# Side-chain requirements of a minibinder against an Actinomyces DUF192 protein

The starting design is a 92-residue minibinder that rests three helices and a C-terminal tail against a DUF192 domain-containing protein from Actinomyces. Every structure and binding effect described here is a computational prediction rather than a measurement.

Target sequence: MSAQKDGAGNGGSPSVKTPTWAPTGAPPEVLVVDGRVTDVPLWRARKRKERNTGLLGTDGLHGALWIESCNWIHTFGMRYDIDVVYINRRGLVVAVTTAARRRLGAPRFSAHSVIEMEAGHAALAGIREGSTCRATKHD

Starting design: RRIRYVFRVGDEEVEFEASQEAVERLLRRLERILLRSARNDPEDRRLIRRQFERVRHAFEHGHGHGHGVEPIRILARFIKDMLEHPDEDMFR

A model of the two together, with the target as the first chain:
Amino acid sequence: MSAQKDGAGNGGSPSVKTPTWAPTGAPPEVLVVDGRVTDVPLWRARKRKERNTGLLGTDGLHGALWIESCNWIHTFGMRYDIDVVYINRRGLVVAVTTAARRRLGAPRFSAHSVIEMEAGHAALAGIREGSTCRATKHD
Amino acid sequence: RRIRYVFRVGDEEVEFEASQEAVERLLRRLERILLRSARNDPEDRRLIRRQFERVRHAFEHGHGHGHGVEPIRILARFIKDMLEHPDEDMFR
């Protein structure tokens, strides 16, 4: 019956590097920083279940997750440290932090959404306080 | 009925008034969210429950003390902000 039994479902440890609730494959969008289209794949968490799940169940992220309608985060249940990019309604980055596992962050009411990335990857993408971030379709 | 909550952590004081019922409701909601996020992590669940026991005790008396960054200070500020900015969709 099952065509594939080993590794993925049986305690072998394939690394999960995309959001568990997203369709298989690359997301349709990429991150834009300060007007520059990057090669960073971008997932969007819009629905309540997507926003609540976030990156739980993953071992890392090959890209960035933009969580809409969010200005507070916690890292309980996470498997790795993340960068958290706080973004206001106009796409302006108002803060960038690195959040260790098992922490409840403080709210940032000037933010309207957050982008989460593996720790260190916000800087690699050129993101800093005062940057602008947007999403654009990949093609 | 309405309790004046005062928490001092380091140089910061968090003060607000609310009914004990409103505070308990928000604390239960937050704990539920965190436990659901950590449903597959027994160590995180134990930590969450332990911290919320401490926090509920502090809130039952309407005050708390501490130094530096403490779970009580963070949660007191969280509760104050939730009461002043009731937007349930903004917390992940």

On the binder's first helix, Leu34 lies against target His74 and Phe76, and Ser37 hydrogen-bonds to that histidine. The second helix brings Leu47 and Ile48 to target Phe76, while its Glu43 and Asp44 form salt bridges with target Arg102. The third helix covers target Trp72, Leu104, Pro107 and Phe109. The tail, ending in Met90, Phe91 and Arg92, pairs its backbone with the target loop at Asn71 and Trp72.

Each design is compared with the parent sequence, meaning the best design up to that point.

## The helices around target His74, Phe76 and Leu104

Ala38Val enlarges a first-helix residue that only grazes target Gly77. The predicted affinity of this variant, set against the parent sequence, comes out behind. No reliable bound arrangement emerges, so the cause is uncertain, although a β-branched side chain may suit neither the helix nor the space available.

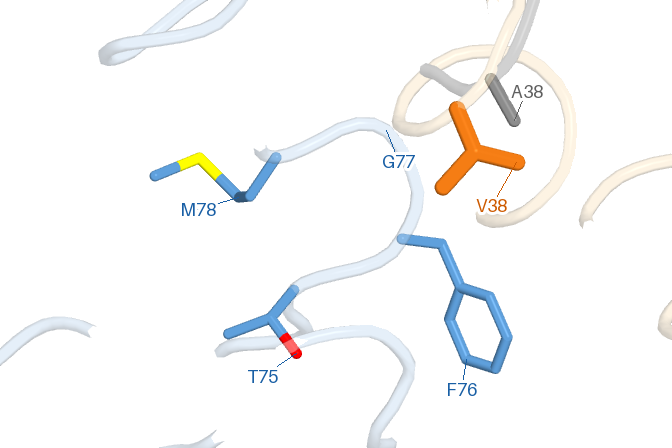
Ala38Val laid onto the parent's pose near target Phe76 and Gly77, with the old side chain gray, the new one orange and target residues blue. Each close-up shows one of several predicted models, with close polar atoms joined by dashes; only those that persist from model to model count as bonds in the text.

Gln51Leu/Leu75Val changes a second-helix glutamine with no persistent target contact and a third-helix leucine that rests on target Leu104. Swap in this pair and the design is predicted to end up a far stronger binder, becoming the parent sequence. Binder Leu51 still lacks a steady partner, and Val75 only brushes target Leu104. The contacts do not explain the gain, and neither mutation can be credited alone.

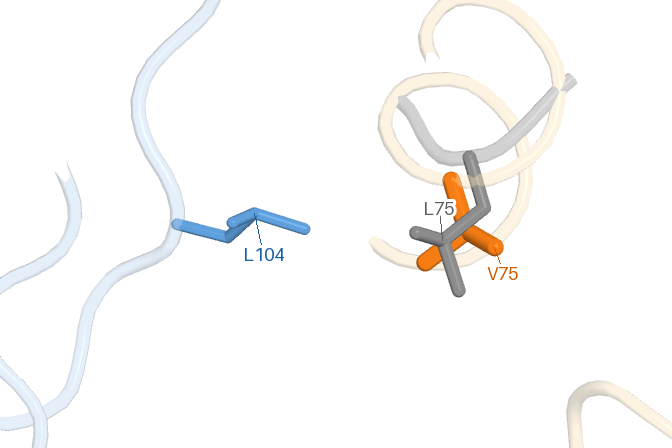
Leu75Val beside target Leu104.

Ser37Asn replaces the hydroxyl that hydrogen-bonds to target His74 with an amide. According to the structural model, it greatly decreases binding, and the binder can no longer be placed with confidence. Asparagine can also form hydrogen bonds, so the difficulty may be its greater size.

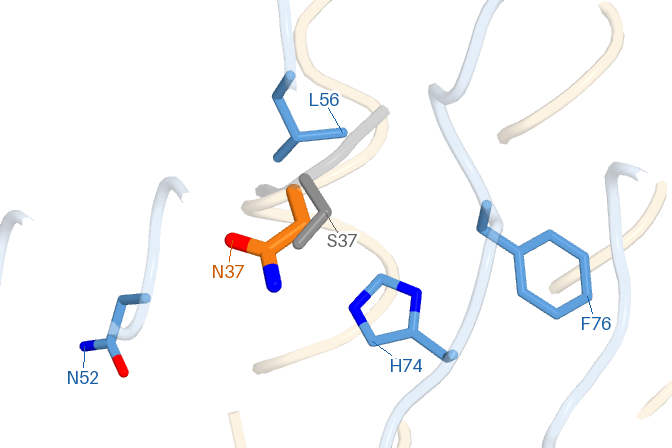
Ser37Asn with target Asn52, Leu56, His74 and Phe76.

Ile48Tyr/Asp89Glu alters an isoleucine lying against target Phe76 and a tail aspartate that makes a salt bridge to target Arg48 and a backbone hydrogen bond with target Arg51. Its computed affinity falls far behind that of the parent sequence. With no dependable structure, crowding by the tyrosine cannot be distinguished from a disturbance of the tail.

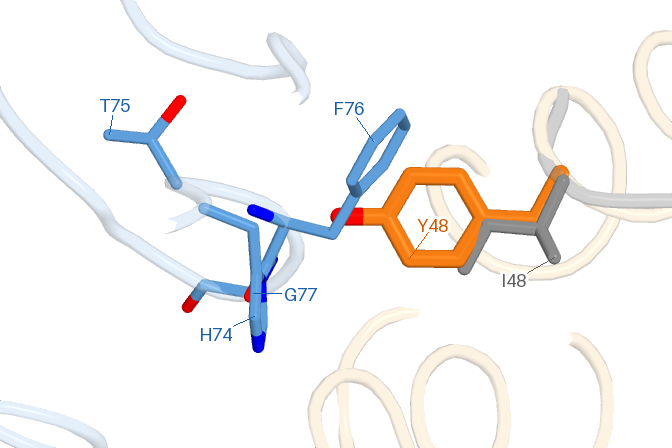
Ile48Tyr laid onto the parent's pose beside target His74, Thr75, Phe76 and Gly77.

## The tail and third helix around target Trp72

Met90Asp puts a charge where methionine nestles among target Ser69, Cys70, Asn71 and His112, its backbone paired with target Asn71 and Trp72. With this swap, the design is expected to end up a far weaker binder, and its position on the target is unresolved. A short carboxylate probably fills the site poorly and is costly to strip of water.

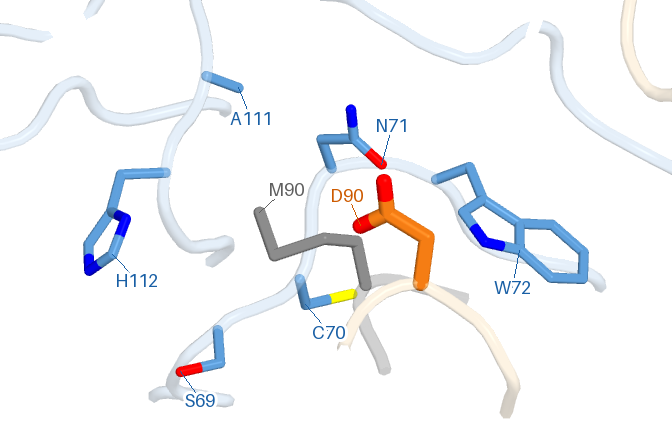
Met90Asp among target Ser69, Cys70, Asn71, Trp72 and His112.

Phe78Tyr adds a hydroxyl to a third-helix ring that lies against target Trp72. In the model, this increases binding, and the mutation is carried forward. The ring keeps its partner, binder Asp41 gains a salt bridge to target Arg102, and binder Ile74 reaches target Gly105 and Ala106. Binder Arg92, however, loses its bonds to target His74 and Glu116. The benefit may therefore come from a resettling of the interface as a whole.

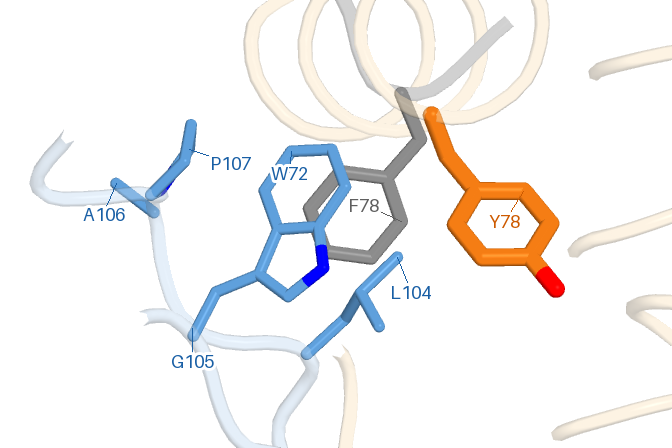
Phe78Tyr with target Trp72, Leu104, Gly105, Ala106 and Pro107.

Asp81Tyr, a helical turn further along, replaces a carboxylate that also touches target Trp72. The variant's predicted affinity comes out ahead, making it the parent sequence. The new tyrosine lies against target Phe109, and an aromatic ring plausibly suits this nonpolar surface better than a charge does.

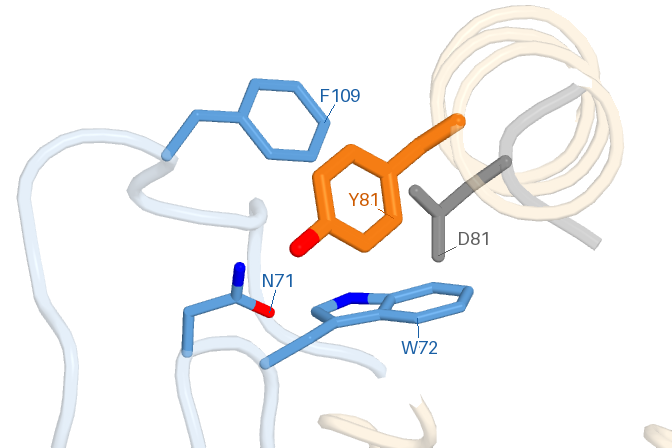
Asp81Tyr near target Asn71, Trp72 and Phe109.

Leu30Phe/Phe91Asp enlarges a first-helix leucine touching target Trp72 and removes the tail ring that contacts target Trp72, Ile73, His74 and Leu104. Swap in both and the design is predicted to bind much like the parent sequence, which is retained. Binder Asp91 merely skims target Arg48 and Asn52, whereas binder Phe30 spans target Trp72 and Leu104, and binder Leu34 and Tyr78 add contacts to the same patch. One ring may be compensating for the loss of the other, though neither mutation is tested alone.

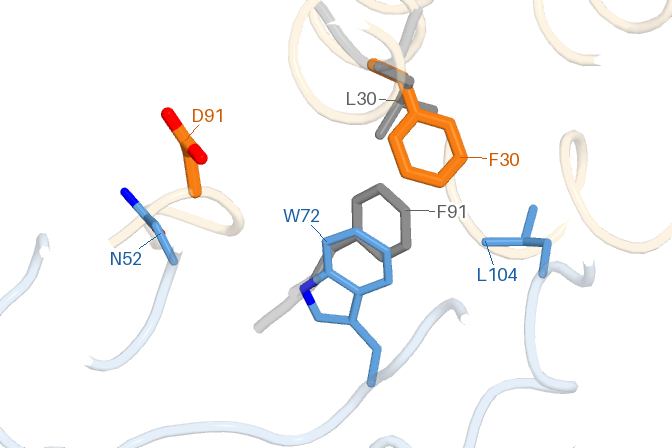
Leu30Phe/Phe91Asp near target Asn52, Trp72 and Leu104, with the parent laid onto the new pose.

Tyr78Phe/Phe91Leu takes the hydroxyl from a ring now touching target Trp72 and Phe109, and puts leucine into the tail's aromatic site. According to the model, the pair sharply decreases binding. Binder Phe78 contacts only target Trp72, and binder Leu91 keeps target Trp72 and Ile73 but misses His74 and Leu104. The reversion undoes an earlier gain, and the smaller leucine probably adds to the cost.

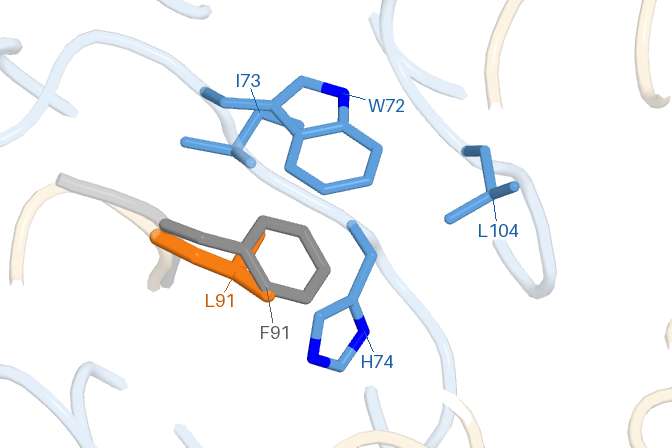
Phe91Leu with target Trp72, Ile73, His74 and Leu104.

Phe91Arg/Arg92Met changes the same tail ring together with the terminal arginine, which lies against target Arg51 and Cys70 and pairs its backbone with target Trp72 and His74. Set against the parent sequence, its computed affinity comes out behind. Binder Arg91 shifts to target Ser69 and Cys70, while binder Met92 covers target Trp72 and His74 without the former backbone pairing. Methionine seems to stand in for the ring only in part.

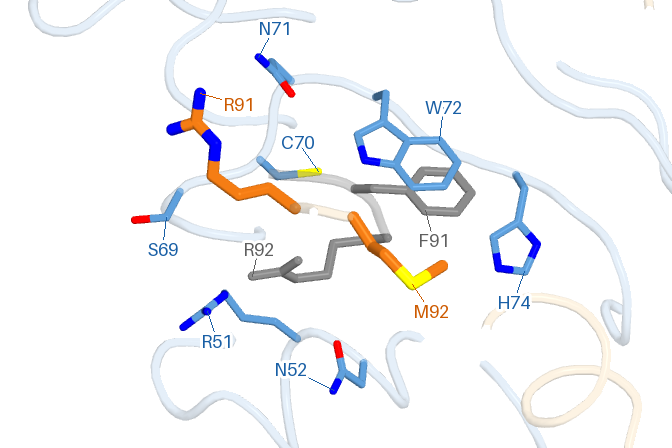
Phe91Arg/Arg92Met with target Arg51, Ser69, Cys70, Trp72 and His74.

## Contacts with target Arg102, Phe109 and His112

Asp44Glu lengthens a second-helix acid that touches target Phe76, hydrogen-bonds to the backbone of target Gly77 and forms a salt bridge with target Arg102. With glutamate swapped in, the design is expected to bind about as well as the parent sequence, which stays unchanged. All these interactions persist, suggesting that the site can accommodate a carboxylate at either length.

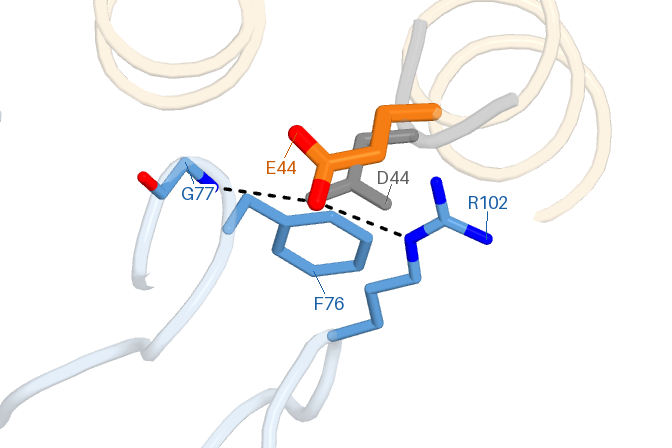
Asp44Glu beside target Phe76, Gly77 and Arg102.

Val75Phe/Tyr81Val enlarges the valine that brushes target Leu104 and shrinks the tyrosine resting on target Phe109. In the structural model, the combination greatly decreases binding. Each new side chain contacts the same partner as before, but the tail loses backbone hydrogen bonds to target Trp72 and His74. Redistributing bulk along the third helix may displace the tail, with either mutation potentially responsible.

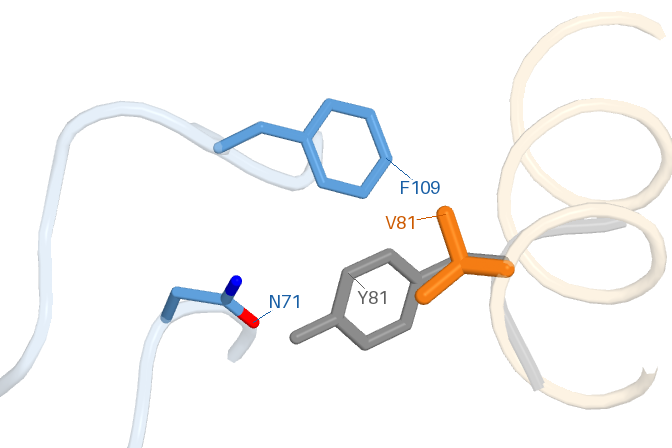
Tyr81Val near target Asn71 and Phe109.

Met90His places a polar ring in the methionine's site among target Ser69, Cys70, Asn71 and His112. Its predicted affinity trails that of the parent sequence. The backbone pairing survives, but the contact with target His112 is lost, and binder Arg92 leaves target Arg51 and Cys70. Taken with the aspartate variant, this suggests a preference for a flexible, nonpolar side chain.

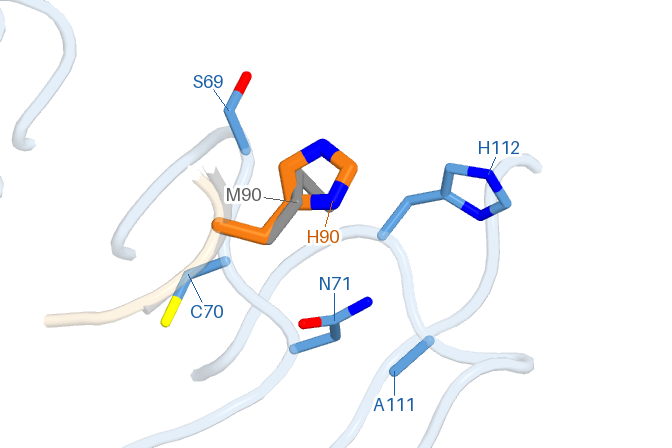
Met90His among target Ser69, Cys70, Asn71, Ala111 and His112.

## The helices and tail around target His74 and Phe76

Ser37Met exchanges the serine bonded to target His74 for a long, nonpolar residue. Swap it in and the design ends up a far weaker binder by prediction, with no trustworthy bound structure. Since asparagine fares similarly, the position probably calls for both the small size and the hydroxyl of serine.

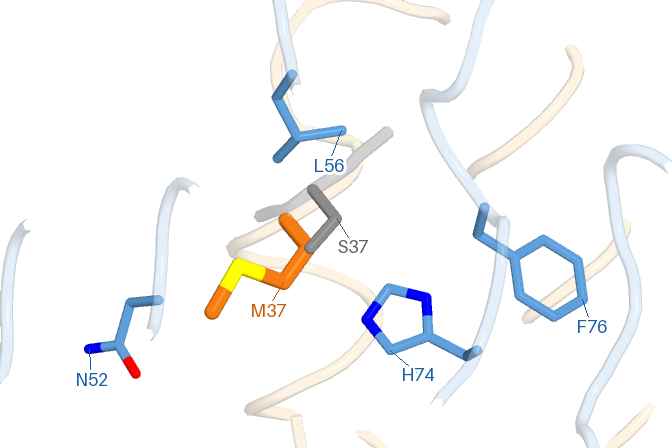
Ser37Met with target Asn52, Leu56, His74 and Phe76.

Leu34Met replaces the branched first-helix side chain lying against target His74 and Phe76. According to the model, it increases binding, and the design becomes the parent sequence. Methionine keeps both partners and extends to target Leu104, probably because its unbranched chain reaches further. Elsewhere, binder Leu47 gains contact with target Phe76 and binder Tyr78 with target Asn71, while binder Glu43 loses its salt bridge to target Arg102.

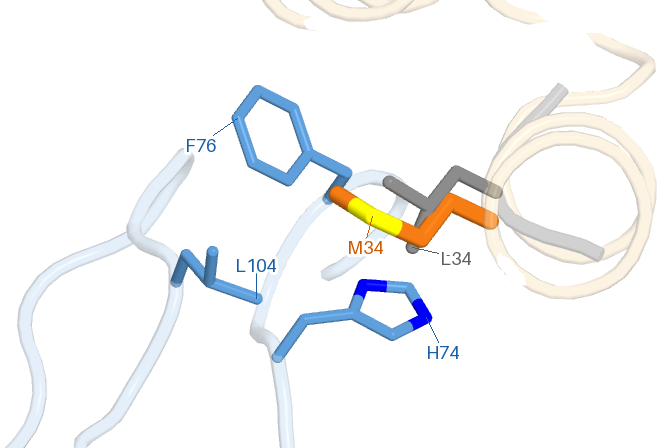
Leu34Met with target His74, Phe76 and Leu104.

Phe91Lys replaces only the tail ring that contacts target Trp72, Ile73, His74 and Leu104. The modelled affinity comes out far behind that of the parent sequence. Lysine abandons this patch for target Cys70. The loss likely reflects nonpolar surface left uncovered, here with no added ring at binder position 30 to compensate.

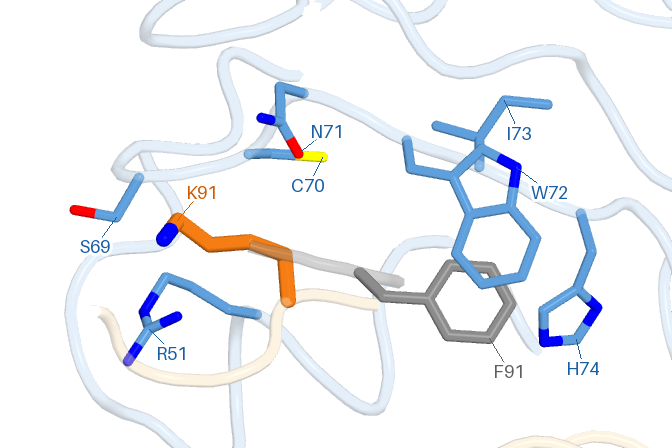
Phe91Lys with target Cys70, Trp72, Ile73 and His74.

Leu47Ser/Arg92Asn shortens the leucine on target Phe76 and the terminal arginine, which touches target Arg51 and Cys70 and hydrogen-bonds to the target backbone at Ser69, Trp72 and His74. With both swapped in, the design is predicted to bind far more weakly. Binder Ser47 scarcely reaches target Phe76, and binder Asn92 makes only glancing contact with target Arg51 and Asn52. Lost nonpolar packing, a released tail or both could account for the result.

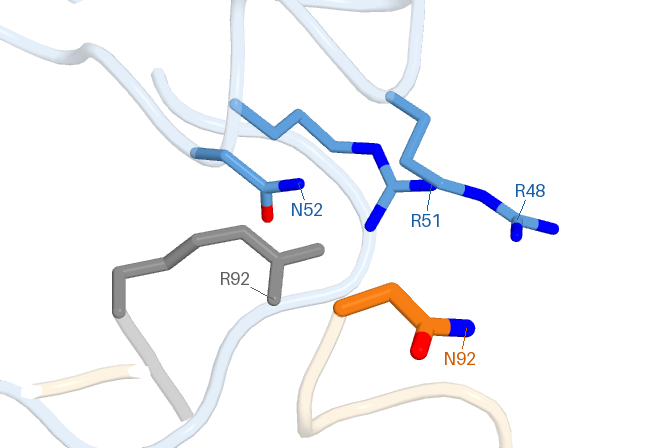
Arg92Asn near target Arg48, Arg51 and Asn52, with the parent laid onto the new pose.

Leu51Phe/Arg92Lys enlarges a leucine that now grazes target Leu104 and replaces the same terminal arginine while conserving its charge. The model has this pair greatly decreasing binding. Binder Phe51 settles on target Leu104, which binder Ile74 no longer touches. Binder Lys92 keeps the backbone pairing but lacks the hydrogen bond to target Ser69. Either crowding by the ring or loss of the guanidinium group may be responsible.

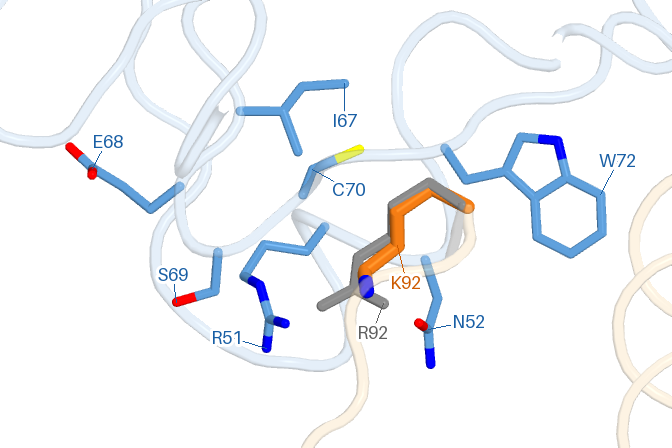
Arg92Lys with target Arg51, Ser69, Cys70 and Trp72.

## The interface as a whole

The best design of the series carries Leu34Met/Gln51Leu/Leu75Val/Phe78Tyr/Asp81Tyr. It is predicted to bind far more strongly than the starting design, through a confidently modelled interface in which both new tyrosines hydrogen-bond to target Asn71.

Final design: RRIRYVFRVGDEEVEFEASQEAVERLLRRLERIMLRSARNDPEDRRLIRRLFERVRHAFEHGHGHGHGVEPIRIVARYIKYMLEHPDEDMFR

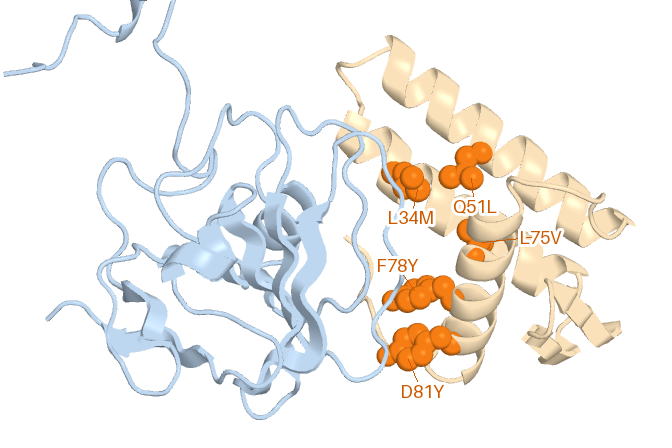
The whole final complex, with the target pale blue, the binder pale orange and side chains that differ from the start as orange spheres.

The predictions favor a binder that covers target Trp72, His74, Phe76, Leu104 and Phe109 with nonpolar and aromatic side chains. On the helices, this means methionine at position 34 and tyrosines at 78 and 81. Leu47, Ile48, Leu51 and Val75 also belong to the favored binder, although the evidence for them comes only from paired mutations. Beside this surface, the predictions favor a small hydrogen-bonding serine at 37 and alanine over valine at 38, and accept either acid at 44, facing target Arg102.

In the binder's tail, they favor backbone pairing with the target loop, supported by a flexible, nonpolar Met90, an aromatic Phe91 and, less certainly, Arg92. The changes to avoid are larger side chains at 37 and 38, polar or charged ones at 90, and removal of the ring at 91 without another to cover its patch.